Design review of a minibinder against a plant longin domain

A phenylalanine on a strand beside a helix marked this site on the target, a longin domain-containing protein from Mesangiospermae. Around it lay hydrophobic side chains, several basic ones and a loop with consecutive prolines.

Target sequence: MAILYALVARGTVVLAEFSAVTGNTGAVARRILEKLPPESDSRLCFSQDRYIFHVLRSDGITFLCMANDTFGRRLPFSYLEDIHMRFMKNYGRVAHSALAYAMNDEFSRVLHQQMEFFSSNPSADTLNRGGI

Starting binder, 68 residues: MRKFKLTKEFMEGMLELFEKDGLDVEINPEDVEDPEHRELIKAINKAKDPEEKRRLMEKVIRIVEEQQ

In silico complex, binder last:
């Protein structure tokens, strides 16, 4: 599976996450969150060994995923755009005041399902760009 | 997307992630407001030698510190 970890956060408050791997990925992701600039929209990448953490800051919310470096940046950012759209549609009004893990029970499933979809469908990048 | 201003605090954080966690940051220069800072970011992104990357990041920290 190309995308191995994802989270949605407001600042350092994690609202939902899913990991397909064991280890310290969540701890590394949280250290990245601690260093991100407040409120700026941005796209950042952090390379560690054979993995890349992709960060999309949009609408005051952080969307982060980790993928193996062999998949490039387009597919992981397309995944982040997809979960951004889904998350903000369902939780946009409450995300800015929600407590830690408030959306995890529901949205962790979405994070996982879309990981499988984008990992199994190399053309998902094209489908997301066409599916406004 | 809104462009952001590099700060001492941000760049120190990136250096810390690099030094302590082995996280090699890539910042999109087009997201950076100041044109001089953009050129420094391009140089950081291209640096493959860890010592050179560290020196460039430290240089940026000193530059932005003087501007704050």

That phenylalanine was Phe46. The binder laid its first helix over it and paired a short strand with the target's backbone at Cys45 and Ser47. All structures and changes in binding described here came from computation, and none was measured. Each mutant was made from the best design so far, and its mutations were carried forward only where stated.

Leu17→Ile and Asp21→Trp changed the binder's first helix. Leu17 had touched target Arg31, Ile32, Lys35 and Phe46, while Asp21 had a salt bridge to Arg31 and a backbone hydrogen bond to Gln48. The pair registered a predicted improvement on the starting design and was carried forward. Ile17 kept Lys35 and Phe46, Trp21 lay across Arg31, Ile32 and Lys35, and binder Asn28 and Asp31 gained bonds to target Arg43. The indole may have covered surface that Ile17 left open, but neither mutation could be credited alone.

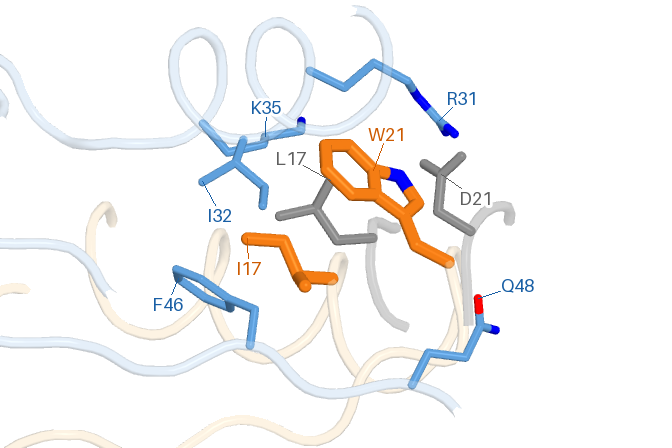
Leu17→Ile and Asp21→Trp, with old side chains in gray, new ones in orange, and target Arg31, Ile32, Lys35, Phe46 and Gln48 in blue. Only one of the repeated predictions is pictured each time, with dashes for its possible hydrogen bonds; some don't hold up in repeat predictions, and the text doesn't count them.

Asp31→Tyr replaced a binder loop residue that touched target Ser42 and held Arg43 by a salt bridge and a hydrogen bond to its backbone. Compared with the best design so far, it produced far looser predicted binding. Tyr31 still hydrogen-bonded to Arg43, but the salt bridge vanished and binder Met1 lost nearby contacts. The position probably needed a small, negatively charged side chain.

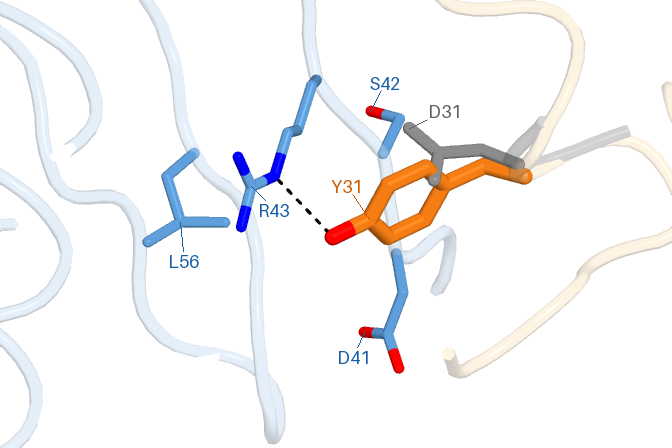
Asp31→Tyr beside target Ser42 and Arg43.

Phe10→Tyr and Glu16→Ser altered the first helix, where Phe10 met target Pro37 and Leu44, and Glu16 paired with Lys35. Were the binder to take on both, the expected result would be a loss of binding. Tyr10 traded Leu44 for Ser40 and Ser42, and Ser16 hardly reached Lys35. Either the lost hydrophobic contact or the lost salt bridge could have been responsible.

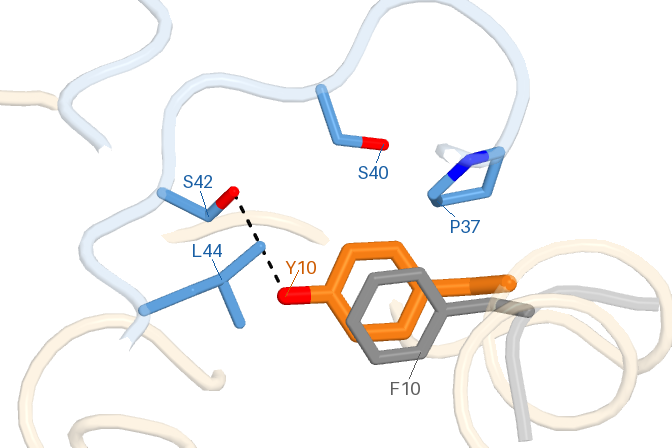
Phe10→Tyr with target Pro37, Ser40, Ser42 and Leu44.

Asp24→Glu lengthened a binder strand residue whose backbone bonded to that of target Ser47. Carrying it, the binder was predicted to bind worse than the best design so far. The backbone bond survived, so the contacts did not explain the loss.

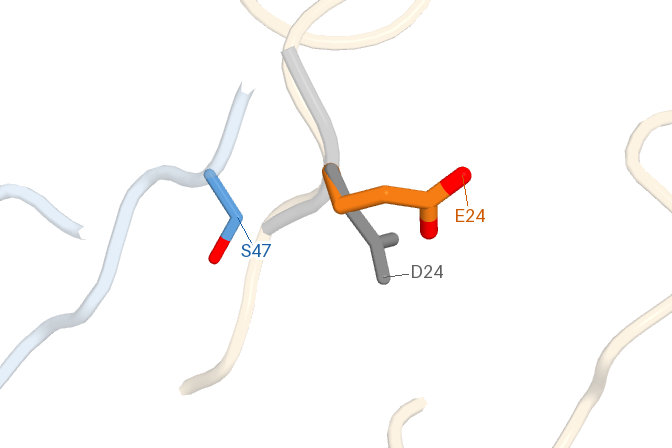
Asp24→Glu opposite target Ser47.

Met1→Ser shortened the binder's first residue, which rested against target Asp41, Ser42, Arg43 and Leu56. When assessed, the mutant performed like the best design so far in the predictions. Ser1 made no lasting contact, suggesting that the methionine's packing had contributed little.

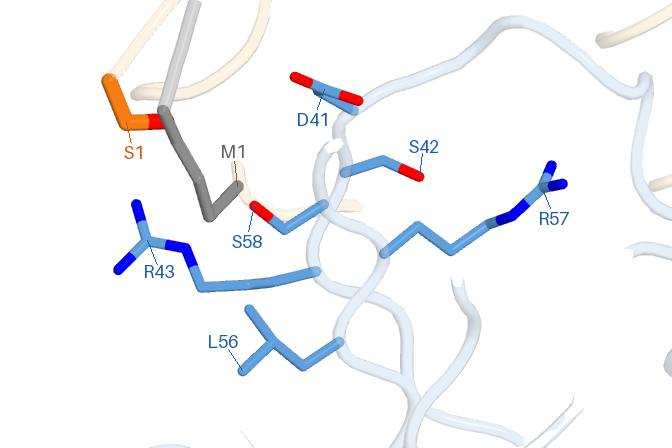
Met1→Ser near target Asp41, Ser42, Arg43 and Leu56.

Asp24→Trp and Asp31→Trp replaced the binder aspartates facing target Ser47 and Arg43, respectively. The result was a large predicted regression from the best design so far. The binder could not be placed reliably, leaving its contacts unknown. Losing the Arg43 salt bridge was a plausible cause, as was added bulk at either position.

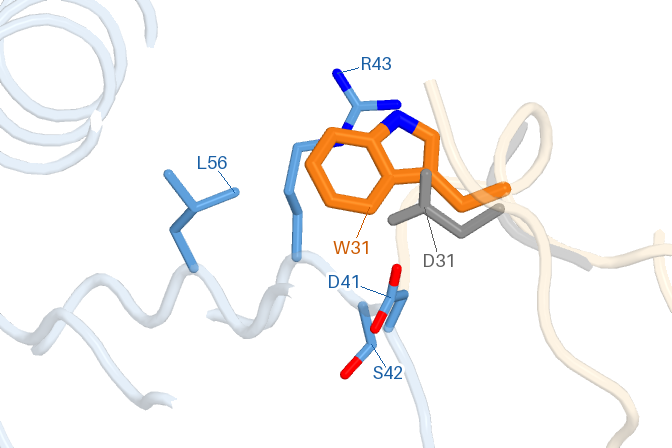
Asp31→Trp laid onto the earlier design's pose, near target Ser42 and Arg43.

Trp21→Asp removed the binder's ring from target Arg31, Ile32 and Lys35, while Glu26→Asp shortened a strand residue bonded to the Cys45 backbone and salt-bridged to Arg73. Together they produced predicted binding equivalent to that of the best design so far. Asp21 formed salt bridges with Arg31 and Lys35, Asp26 kept both partners, and binder Ile17 reached target Ile32. Charge pairing at position 21 may have substituted for aromatic packing.

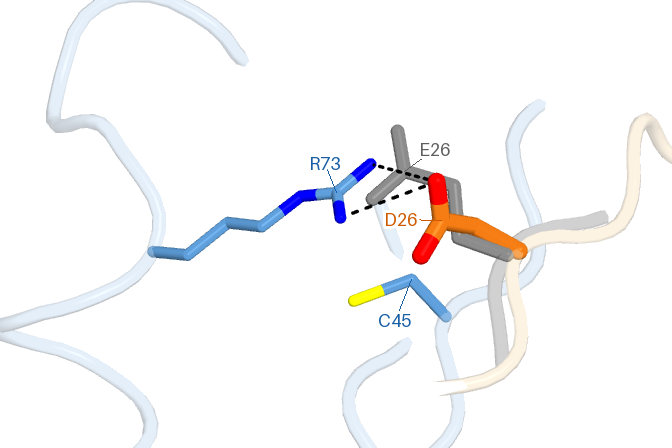
Glu26→Asp with target Cys45 and Arg73.

Phe10→His changed the binder ring against target Pro37 and Leu44, and Leu23→Ile changed a loop residue against Phe46 and Gln48. With both in place, no change in binding would be expected. His10 touched Pro37 and Ser42, and Ile23 kept Phe46 and Gln48. The binder also shifted, bringing its Arg2 and Phe4 to target Arg43, which may have offset any losses.

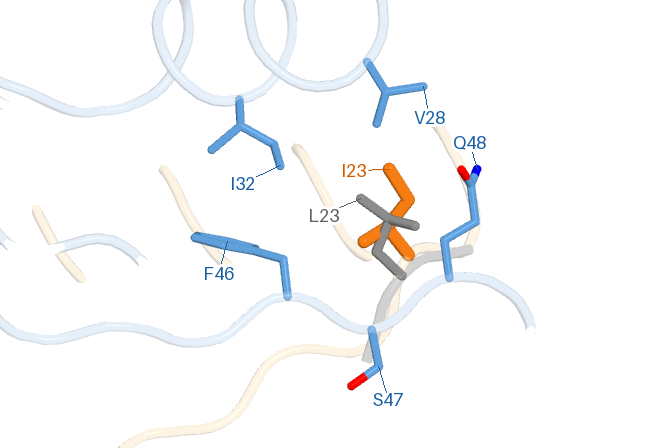
Leu23→Ile near target Ile32, Phe46 and Gln48.

Trp21→Arg and Ile27→Asp put charges where the binder had covered target Arg31, Ile32 and Lys35 and, from its strand, Leu44. Carrying them, it was predicted to bind far worse than the best design so far. No dependable bound arrangement emerged. Arginine might have been repelled by the basic target helix, and aspartate would be costly to bury against leucine, but the effects were not separated.

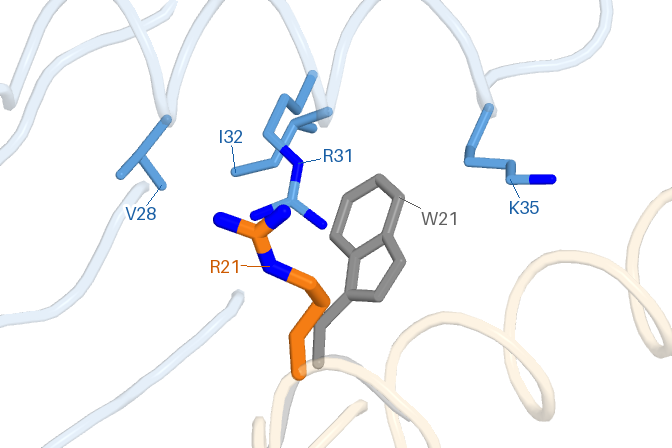
Trp21→Arg laid onto the earlier design's pose, near target Arg31, Ile32 and Lys35.

Glu26→Tyr removed the binder charge paired with target Arg73. On assessment, predicted binding matched that of the best design so far. Tyr26 kept the backbone bond to target Cys45 and lay against both Cys45 and Arg73. Aromatic rings often sit favorably against arginine, which probably compensated for the salt bridge.

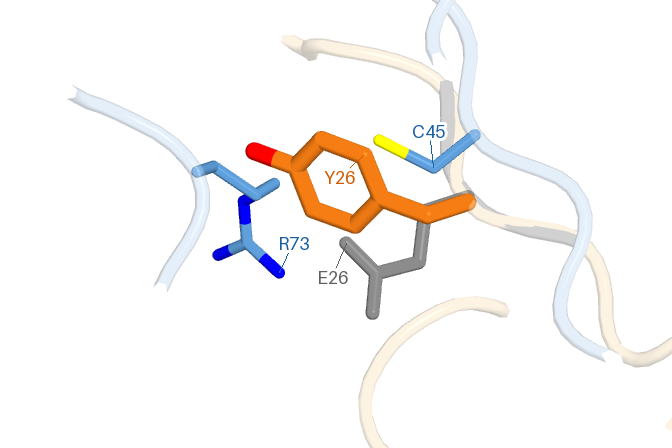
Glu26→Tyr beside target Cys45 and Arg73.

Glu26→Arg and Asp31→Tyr replaced the binder's acidic partners for target Arg73 and Arg43. This mutant was a large computed step back from the best design so far. Its placement was too uncertain to read contacts from. Asp31→Tyr had been very costly alone, so any repulsion between binder Arg26 and target Arg73 remained conjecture.

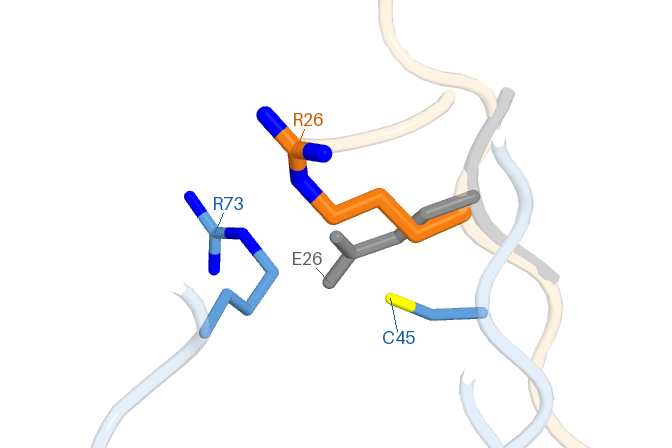
Glu26→Arg with target Cys45 and Arg73.

Met1→Leu put a branched side chain at the binder terminus, which had touched target Asp41, Ser42, Arg43 and Leu56. Set against the best design so far, it gave equivalent modelled binding. Leu1 covered much the same patch, exchanging Ser42 for Ser58. As with serine, the identity of this residue seemed to matter little.

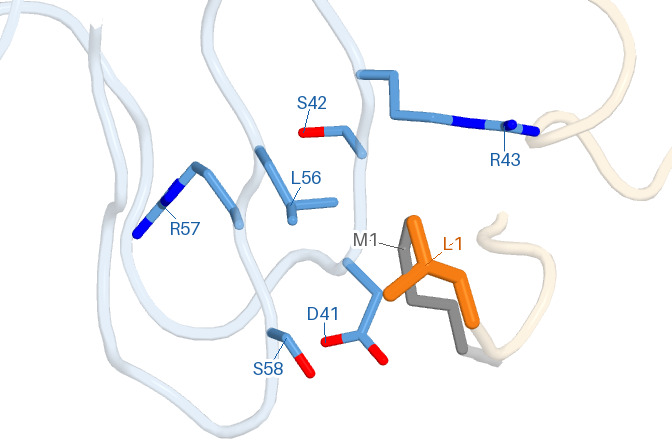
Met1→Leu near target Asp41, Arg43, Leu56 and Ser58.

Glu26→Ile placed a hydrophobic residue on the binder strand, where glutamate had engaged target Cys45 and Arg73. Were the binder to adopt it, binding would be expected to weaken. Ile26 kept the backbone bond but no longer reached Arg73. Glutamate, aspartate and tyrosine had all done so, suggesting that contact with this arginine mattered more than negative charge itself.

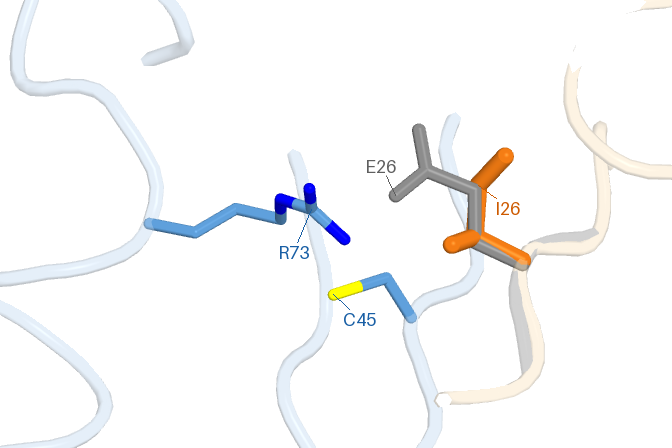
Glu26→Ile beside target Cys45 and Arg73.

Gly13→Arg added a long side chain to the binder's first helix, at a position without persistent target contact. Carrying it, the binder was predicted to bind better than the best design so far, and the mutation was kept. Arg13 lay along target Lys35 and Pro37 and hydrogen-bonded to the Leu36 backbone. It probably filled unused space, and replacing glycine may also have steadied the helix.

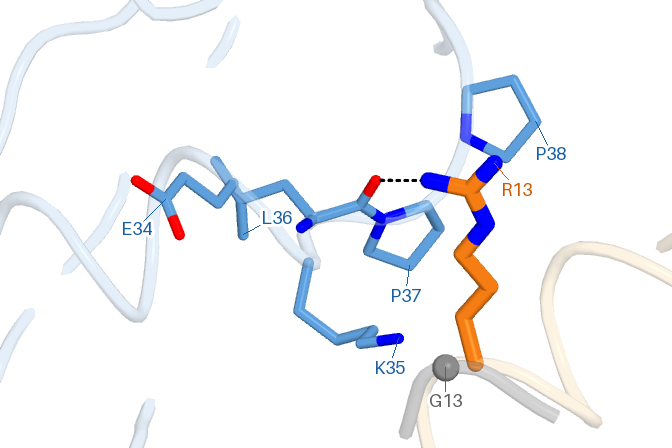
Gly13→Arg with target Lys35, Leu36 and Pro37.

Arg13→Phe exchanged that binder arginine, with its contacts to target Lys35, Leu36 and Pro37, for a ring. When assessed, the mutant fell far short of the best design so far in predicted binding. Phe13 touched the same residues plus Phe46, without the hydrogen bond, while binder Glu16 and Ile17 lost packing against target Lys35, and binder Leu23 left target Ile32. The rigid ring may have disturbed neighbors that flexible arginine accommodated.

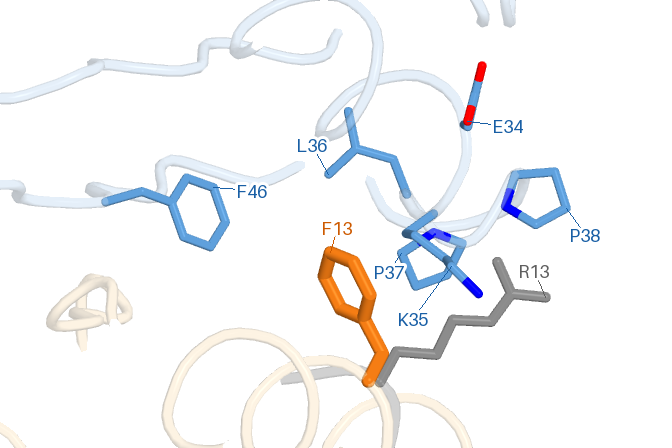
Arg13→Phe among target Lys35, Leu36, Pro37 and Phe46.

Glu9→Leu changed a binder helix residue that touched target Pro38. Compared with the best design so far, it produced about the same predicted binding. Leu9 met Pro37 instead, binder Phe10 regained target Leu44, and binder Arg13 lost its hydrogen bond to target Leu36. Either these changes balanced, or that bond was only a small part of the arginine's value.

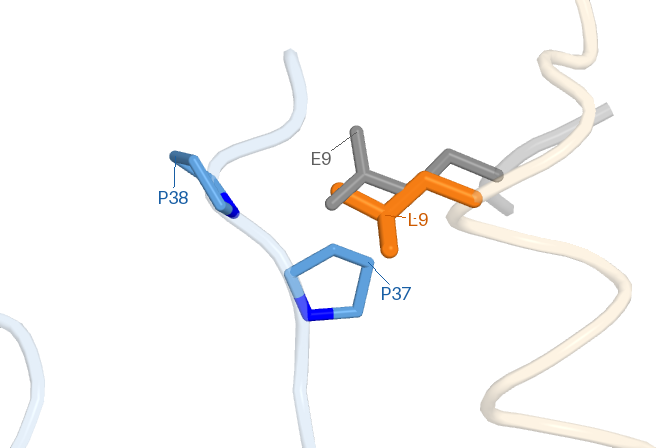
Glu9→Leu beside target Pro37 and Pro38.

Phe10→Ser removed the binder ring against target Pro37, and Asp24→Leu changed the strand residue paired with Ser47. Taking on both would bring a large predicted loss of binding. Those contacts persisted, but binder Met1, Phe4 and Met14 lost touch with target Ser42, Ser40 and Leu44, respectively. Removing the ring may have loosened this region, although the earlier loss with Asp24→Glu made position 24 suspect too.

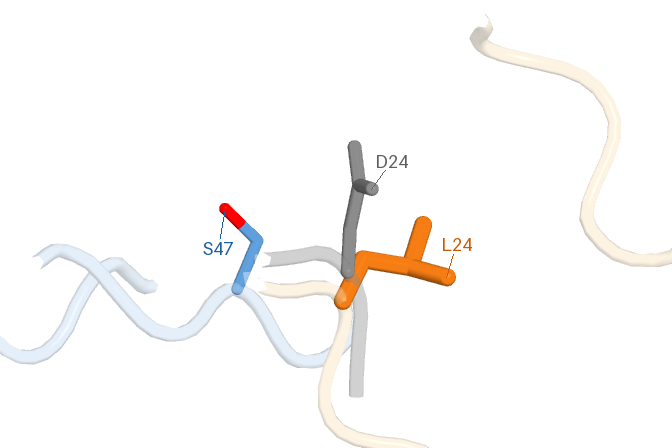
Asp24→Leu opposite target Ser47.

Glu16→Asp shortened the binder helix residue salt-bridged to target Lys35. With it, the binder was predicted to bind like the best design so far. Asp16 preserved both the packing and the salt bridge, so either acid apparently could reach the flexible lysine.

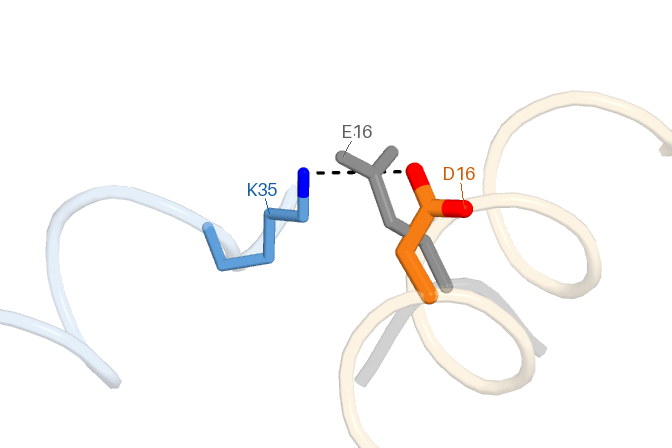
Glu16→Asp beside target Lys35.

The best design overall carried Gly13→Arg, Leu17→Ile and Asp21→Trp. It was predicted to bind far better than the start, with a confidently modelled interface.

Final binder: MRKFKLTKEFMERMLEIFEKWGLDVEINPEDVEDPEHRELIKAINKAKDPEEKRRLMEKVIRIVEEQQ

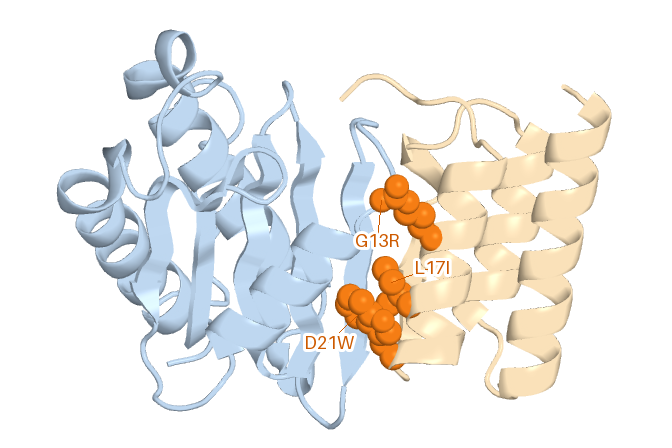
The final complex, with the target in pale blue, the binder in pale orange, and binder Arg13, Ile17 and Trp21 as orange spheres.

The predictions favored a binder that paired its backbone with target Arg43, Cys45 and Ser47 and covered Leu44 and Phe46 with hydrophobic side chains, here binder Met14, Ile17, Leu23, Val25 and Ile27. They favored arginine at binder position 13, reaching target Lys35 and Pro37. Against the target's basic helix, the better designs had an acid at position 16 and tryptophan or aspartate at 21. They also retained a ring at 10, aspartate at 24, aspartate at 31 facing target Arg43, and an acid or tyrosine at 26 reaching target Arg73. Binder positions 1 and 9 tolerated the changes tried.

The predictions argued against phenylalanine at binder position 13, glutamate at 24, isoleucine at 26 and aromatic residues at 31. Less certainly, because they appeared only in paired mutations, they also disfavored serine at 10 or 16, arginine at 21 or 26, and aspartate at 27 against target Leu44.